Student: A histidine sits beside a hydrophobic patch on our target, a restriction endonuclease from Anabaena sphaerica.

The target sequence is: MDRHRSNPHALVAISSILCLKGDELGKVIISISYQSRLNQGLFLPNFTRLPLVARTFYLRLHERFIDSFKLPPQRRGYELEKIFTDLMKISNIPVEESFKIEGEQIDGAIKYDSYYYIVELKWTANKVNQAQISSLYMKVEGKMQSLGLFISMNGYSQEALESLTRGKPMQIILLDGTHLMSVISGIRTFKELLEHARKEASLKGNIYCSHDIS

The starting minibinder is: MKSLLELAQRAAERAAALIAELAGDDDEKDLLGKFLGQTFYRHMLTLYADGKVDEMEAVFKRYLAKAPELGAEDRIREVARRFQREVDEEARRR

The predicted pose of the binder on its target:
């Protein structure tokens, strides 16, 4: 039997330093195993390979995000839109700014993998309810190659989540602040997050995918 | 020029300081505590990728020192356990 380890000293040191029981189970599934499968078992995320300029940009984005917690709610919402737009730029994902269409106010859209995503960003004290999700659905319904992307920093009401498990698939992906923070913290790219969320929605009907690290 | 690791550590310290100022907003503290856990996980990945295992204990202790201010001590320990499990599983698959 092959007892190879990537680095025997690394494994011994990690075990001693962290004082962890190897058989403690039942905790939330972490995101690194998902990334490892996508990279053929590699443990390392792509973030460490970015040029210094890109890494510095992510770290400044990280600082702006933290500082946004000091802002009053209306200003936080605006700052979040700017942070998301800048995140799309560094991710090389085209952004369509907010505009009116036939009497609708659309906050913005992104184009990825031949789809437009009509984006709604919320950072409010109240959790997003089903009516707000349905409003986004109405903006998407009937538009060719369009999906909805809802990102609520504080998540969704229990009633909204329960209605999702009993309803028909909607062309909407739901994310929360923990998902967005995983991108800002550098655990994964936004493209990786979106690909995973779309796969969960398309293959399992789960439009609100679970968190990898919470 | 500062290393990426030093910049990420500073970001964790800024998050902890901000939480101390948020005065009684438990939802915001919980959100920032989750963010600290994700930042810590990224630090451990960076150290592992760079072969700097000898620095992991110091980084872990620094995050643990900040974790009570964020209500995040259990979260930091849970992230460390997950990191150890993934490293062990990778070693076994080889």
């Amino acid at each position: 039997m092959d007892r190879h380890r990537s680095n025997p000293h690394a494994l011994v040191a990690i075990s001693s330093i962290l004082c962890l029981k190897g058989d403690e189970l039942g905790k939330v599934i972490i995101s690194i195993s998902y990334q490892s499968r996508l990279n053929q078992g590699l443990f390392l995320p792509n973030f460490t390979r970015l040029p210094l300029v890109a890494r510095t940009f992510y770290l400044r984005l990280h600082e702006r995000f933290i500082d946004s917690f000091k802002l009053p709610p209306q200003r936080r919402g605006y700052e979040l839109e700017k942070i998301f737009t800048d995140l799309m730029k560094i991710s090389n994902i085209p952004v369509e700014e907010s505009f009116k269409i036939e009497g609708e106010q659309i906050d913005g859209a992104i184009k990825y993998d031949s789809y437009y995503y009509i984006v709604e960003l919320k950072w409010t004290a109240n959790k997003v309810n089903q009516a707000q999700i349905s409003s986004l659905y109405m903006k998407v319904e009937g538009k060719m190659q369009s999906l909805g992307l809802f990102i609520s920093m504080n998540g969704y009401s229990q009633e909204a989540l329960e209605s999702l498990t009993r309803g028909k698939p909607m062309q909407i992906i739901l994310l929360d602040g923990t998902h967005l923070m995983s991108v800002i913290s550098g655990i994964r790219t936004f493209k990786e997050l979106l690909e995973h969320a779309r796969k969960e929605a398309s293959l399992k009907g789960n439009i609100y995918c679970s968190h990898d690290i919470s | 020029m500062k290393s990426l690791l030093e910049l990420a550590q500073r970001a964790a310290e800024r998050a902890a300081a901000l939480i101390a100022e948020l005065a009684g907003d438990d939802d915001e503290k919980d959100l920032l505590g989750k963010f600290l856990g994700q930042t810590f996980y990224r630090h451990m990945l960076t150290l592992y990728a760079d072969g700097k295992v000898d620095e992991m204990e110091a980084v872990f202790k620094r995050y643990l020192a900040k974790a009570p201010e964020l209500g995040a001590e259990d979260r930091i320990r849970e992230v460390a356990r997950r990191f150890q499990r993934e490293v062990d599983e990778e070693a076994r698959r080889r």

How do they meet?

Tutor: Binder F35, on helix 2, rests against that histidine, target H62, and its neighbours, while helices 1, 3 and 4 extend the interface. All structures and binding outcomes here are predictions, with no measurements behind them.

Student: What about Y to W at position 41, Y to M at 48 and F to W at 60? Binder Y41 lies against target I187 and I213; the other two graze target S6 and A10, and I17 and L18, respectively.

Tutor: That design ranks far lower, so the start remains the current lead. No reliable complex emerges. The tryptophans may be too bulky, but no edit can be singled out.

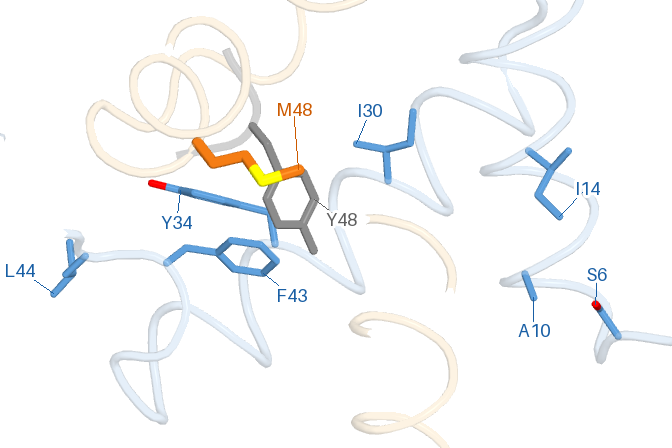
Y to M at position 48, with the old side chain gray, the new one orange and target residues, including S6 and A10, blue. Here and below, any dashes link polar atoms that lie close in one sampled model; only those that persist from model to model count as bonds in the text.

Student: And L to V at position 18 with D to E at 88? The helix 1 leucine touches target I66 and K70; the helix 4 aspartate has no lasting contact.

Tutor: The pair outperforms the start in silico and becomes the current lead. The binder shifts, valine adds target F69 to the old contacts, and glutamate hydrogen-bonds to target S15. Valine's compact shape or glutamate's longer reach could be helping.

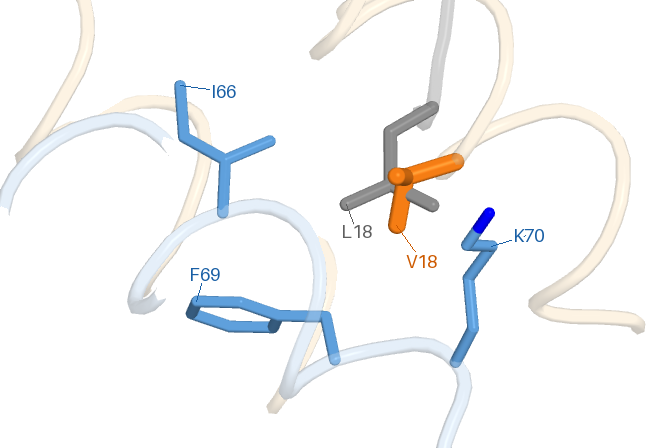
L to V at position 18, with target I66, F69 and K70.

Student: How about E to L at position 57, R to L at 82 and A to G at 91? The glutamate has no steady partner, while the others brush target D212 and L11, respectively.

Tutor: They are predicted to weaken binding greatly. None of the replacements holds a contact, and helix 1 loses some packing as the binder shifts. The edited contacts explain little, though glycine may loosen helix 4.

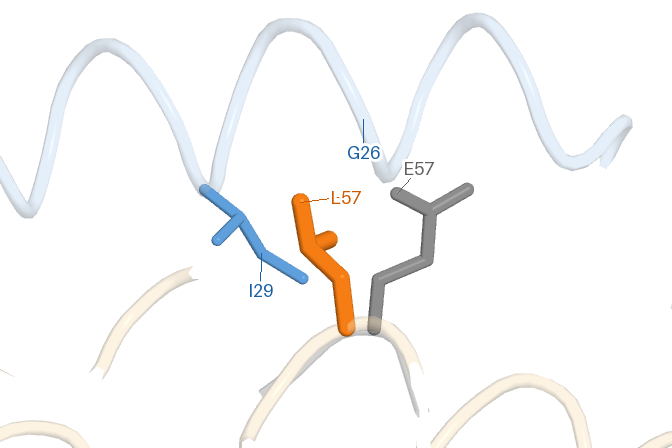
E to L at position 57, with target G26 and I29 and the old binder overlaid on the new pose.

Student: What of L to P at position 7, F to L at 35 and F to Y at 83? Binder L7 touches target L59, and binder F83 target L18. Binder F35 nestles among target H62, F65, I66, M181, I184 and S185.

Tutor: This is expected to be a much weaker binder, and its placement is uncertain. Proline may disrupt helix 1, and leucine may underfill the pocket.

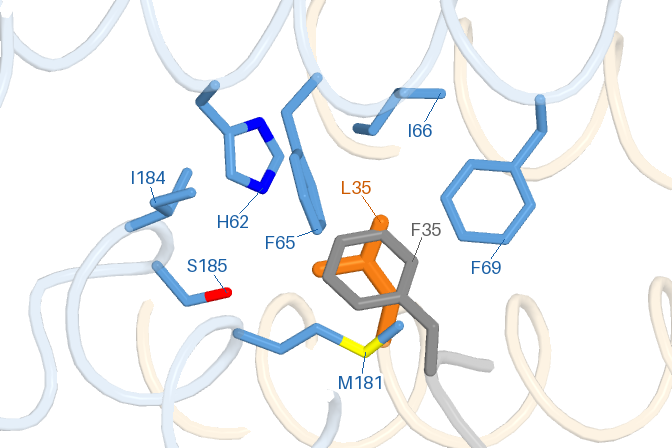
F to L at position 35, with target H62, F65, I66 and M181.

Student: Consider R to P at position 42, G to E at 51 and E to K at 86. Only the arginine has steady contacts: target F47, S185, G186 and I187, including a hydrogen bond to the G186 backbone.

Tutor: The design underperforms badly in silico, with no dependable pose. Proline is a plausible cause, since it cannot donate that bond and tends to break helices.

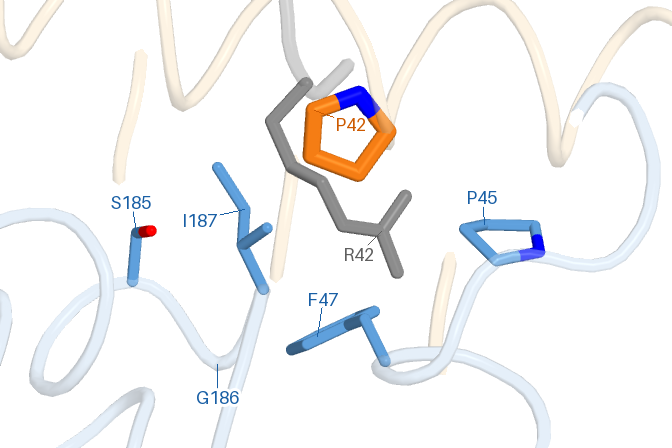
R to P at position 42, with target F47, G186 and I187.

Student: What happens with L to F at position 45, Y to E at 48 and D to P at 50? The first two lean on target F43; the aspartate has no regular partner.

Tutor: It ranks far lower, and the new contacts are unresolved. A charge beside the target's aromatic ring could be costly, as could proline in helix 2.

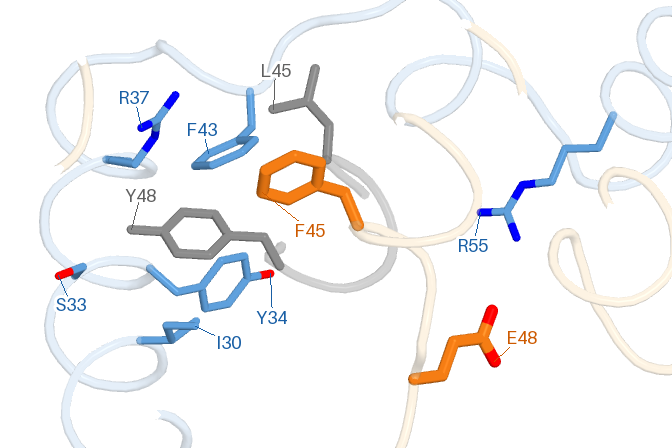
Y to E at position 48 and L to F at 45, overlaid on the earlier pose, with target Y34, R37 and F43.

Student: And R to Y at position 14, L to Y at 45 and A to F at 80? The arginine touches target I66 and forms salt bridges with E63 and D67. The leucine meets target F43, and the alanine skims target L18.

Tutor: Predicted binding weakens sharply, leaving no trustworthy arrangement. Tyrosine cannot replace those salt bridges, though added bulk at the other positions might also matter.

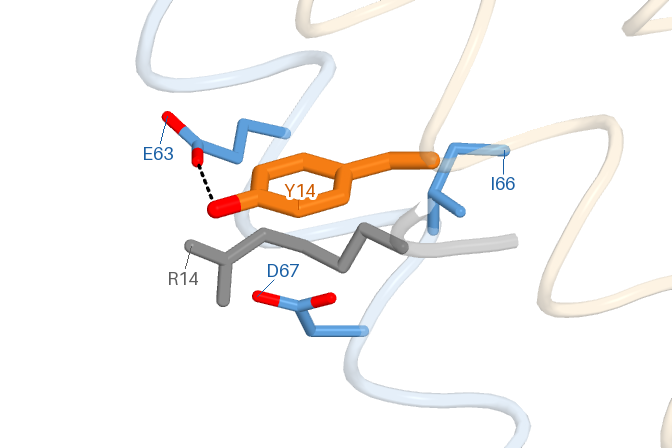
R to Y at position 14, with target E63, I66 and D67.

Student: What about R to E at position 14, facing those same acids, with E to D at 89, which has no steady contact?

Tutor: A much weaker binder is expected, with no clear docking position. Repulsion from target E63 and D67 is the likeliest explanation, since the accompanying edit is conservative.

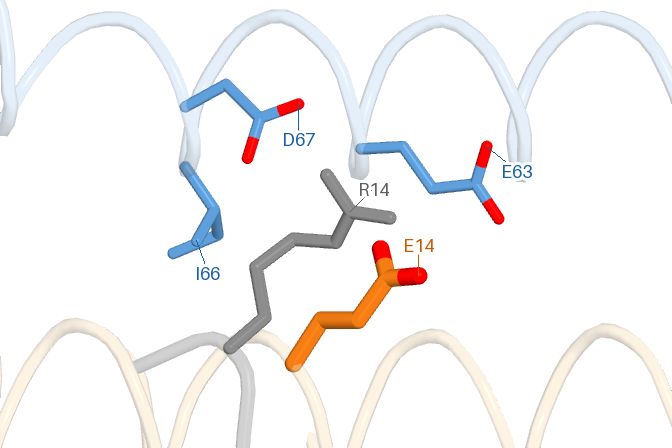
R to E at position 14, with target E63, I66 and D67.

Student: Take A to Q at position 11, E to T at 88 and A to E at 91. Binder A11 grazes target H62 and I66, the glutamate bonds to target S15, and binder A91 brushes target L11.

Tutor: This ranks higher and becomes the current lead. Glutamine rests on target H62, threonine meets L11, and the new glutamate hydrogen-bonds with S6 and N7 through backbone groups. The binder shifts, pairing its D50 with target R49, though its R14 loses the E63 bridge. Longer polar side chains may reach surfaces that alanine barely could.

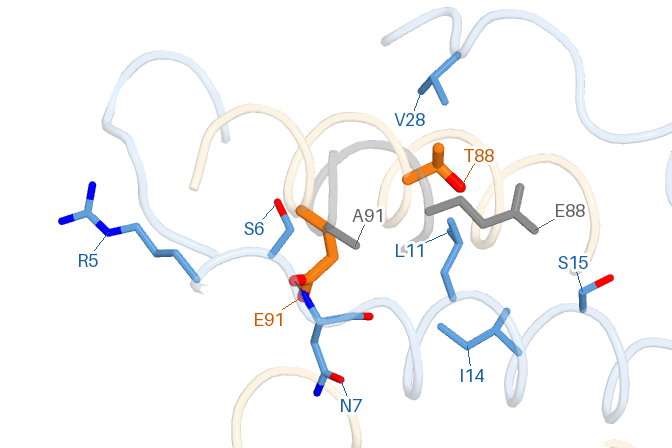
A to E at position 91 and E to T at 88, with target S6, N7, L11 and S15.

Student: How do D to R at position 27, E to Q at 28 and F to Y at 35 fare? The aspartate skims target A125 and N154. The glutamate touches target F69, pairs with R76 and hydrogen-bonds to W123 and N154. The phenylalanine occupies its pocket.

Tutor: They underperform in silico. Arginine bonds to the target A125 backbone and tyrosine to H62, but glutamine loses the R76 salt bridge. That loss, or burying a hydroxyl among hydrophobic residues, may outweigh the new bonds.

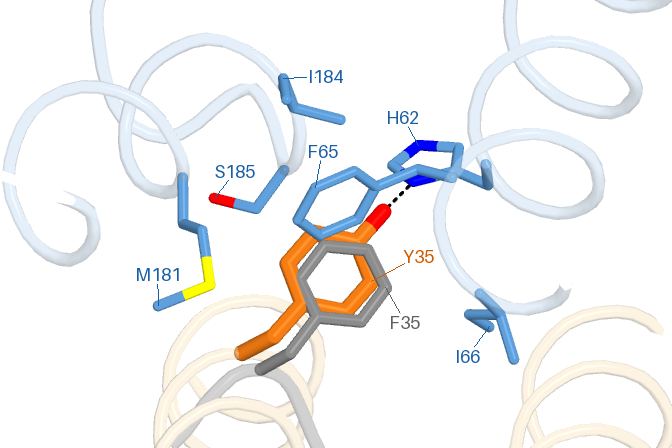
F to Y at position 35, with target H62, F65, M181 and I184.

Student: And L to F at position 32 with Q to V at 84? The leucine contacts target F69, the glutamine target I14 and L18.

Tutor: The pair is predicted to weaken binding. Phenylalanine keeps the same partner, while valine only grazes target L11, I14, S15 and L18. It may be too short to pack well there.

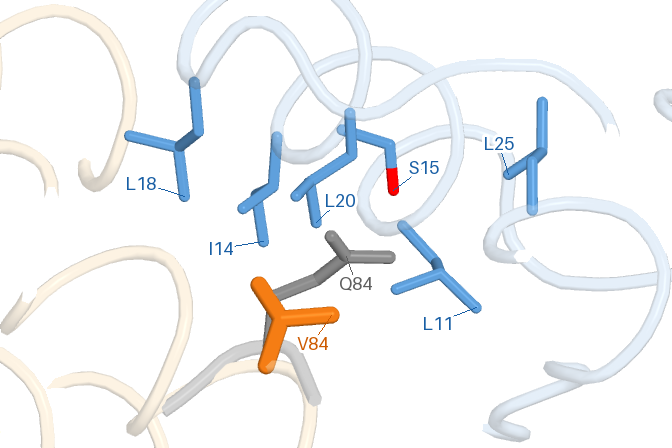
Q to V at position 84, with target L11, I14, S15 and L18.

Student: What of T to M at position 39, K to E at 52 and E to Y at 90? The threonine hydrogen-bonds to target H62, the loop lysine has no steady partner, and the glutamate touches target L38 and F43.

Tutor: This is expected to be a stronger binder and becomes the current lead. Methionine lies against target H62 and S185, while binder Q11 now hydrogen-bonds to the histidine. The new glutamate brushes target R49, and tyrosine keeps L38. Methionine may fill the pocket's rim better, but its contribution isn't isolated.

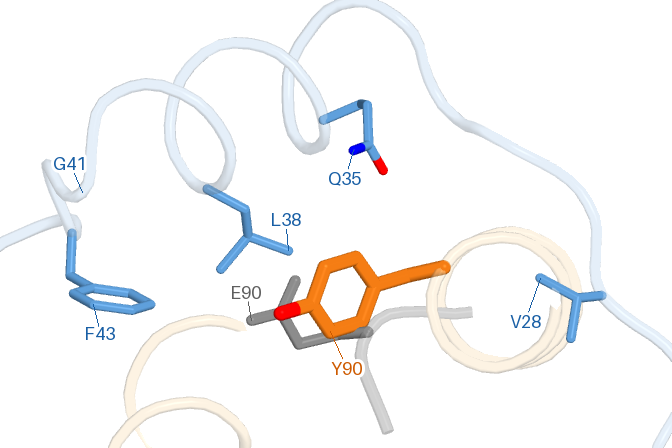
E to Y at position 90, with target L38 and F43.

Student: Consider E to L at position 28, Q to L at 38 and R to S at 42. The glutamate bonds with target R76, W123 and N154. The others hydrogen-bond to target backbone, glutamine at T178 and S182, arginine at P45 and G186.

Tutor: The design ranks lower. Both leucines make packing contacts, and serine bonds to the target S185 backbone, but the polar links you list disappear. Hydrophobic contact apparently fails to compensate.

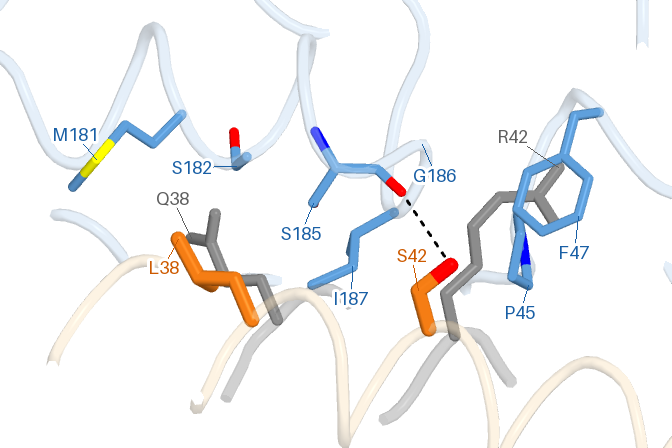
Q to L at position 38 and R to S at 42, with target P45, M181, S185 and I187.

Student: How about E to L at position 28 with F to I at 35 and T to E at 88? The first two hold the target's R76 and hydrophobic pocket; the threonine now just reaches target I29.

Tutor: It underperforms heavily in silico. Leucine only skims target F69 and R76, and glutamate V28. Isoleucine meets target F69 and M181 but loses the rest of the pocket, suggesting that a branched side chain substitutes poorly for the ring.

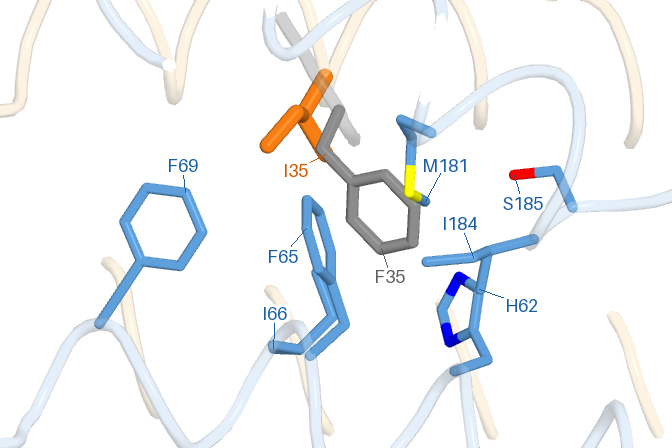
F to I at position 35, with target H62, F65, F69 and M181.

Student: And S to G at position 3, R to Y at 42 and F to M at 60? The serine brushes target T48, the arginine links the target's P45 and G186 loops, and the phenylalanine touches target I17.

Tutor: Weaker binding is predicted. Glycine has no steady contact, and methionine adds target I14. Tyrosine sits against target F47, H62, S185 and G186 without arginine's backbone bonds, which may account for the drop.

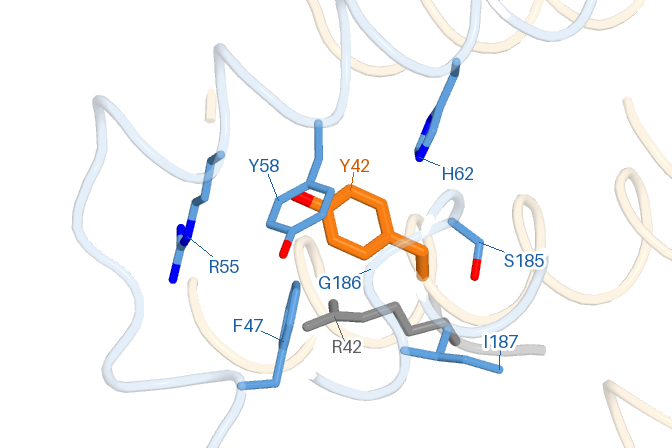
R to Y at position 42, with target F47, H62, S185 and G186.

Student: What about Q to L at position 38 with F to Y at 60? The glutamine bonds to target T178 and S182, and the phenylalanine rests on target I17.

Tutor: That ranks below the current lead. Leucine contacts target M181, I187 and I213 but loses the hydrogen bonds, while tyrosine leaves I17 and scarcely reaches L20. Either loss could matter.

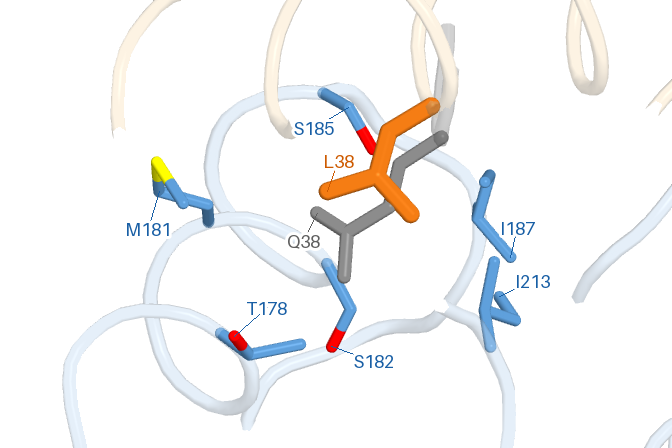
Q to L at position 38, with target T178, M181, S182 and I187.

Student: Which design is best overall?

Tutor: The current lead ranks far above the start. It carries the new binder residues Q11, V18, M39, E52, T88, Y90 and E91.

Its sequence is: MKSLLELAQRQAERAAAVIAELAGDDDEKDLLGKFLGQMFYRHMLTLYADGEVDEMEAVFKRYLAKAPELGAEDRIREVARRFQREVTEYERRR

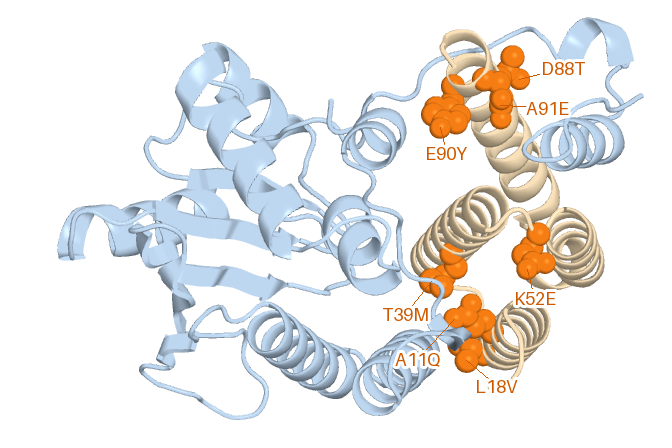
The whole final complex, with the target pale blue, the binder pale orange and side chains that differ from the start as orange spheres.

Student: What does this target want from a binder?

Tutor: The predictions favor phenylalanine at position 35, filling the pocket beside target H62, with methionine at 39 and glutamine at 11 around the histidine. Aliphatic residues at 18, 31 and 32 cover target F69, while helices 3 and 4 pack against target I14, I17 and L18.

Around this core, they favor specific polar partners: arginine at 14 for target E63 and D67, glutamate at 28 for target R76, and glutamine at 38 and arginine at 42 for the target's backbone.

Because the edits come in groups, each preference is an inference. Still, the predictions argue against prolines within helices, a smaller or more polar residue at 35, an acid at 14, and trading the polar anchors for hydrophobic contact alone.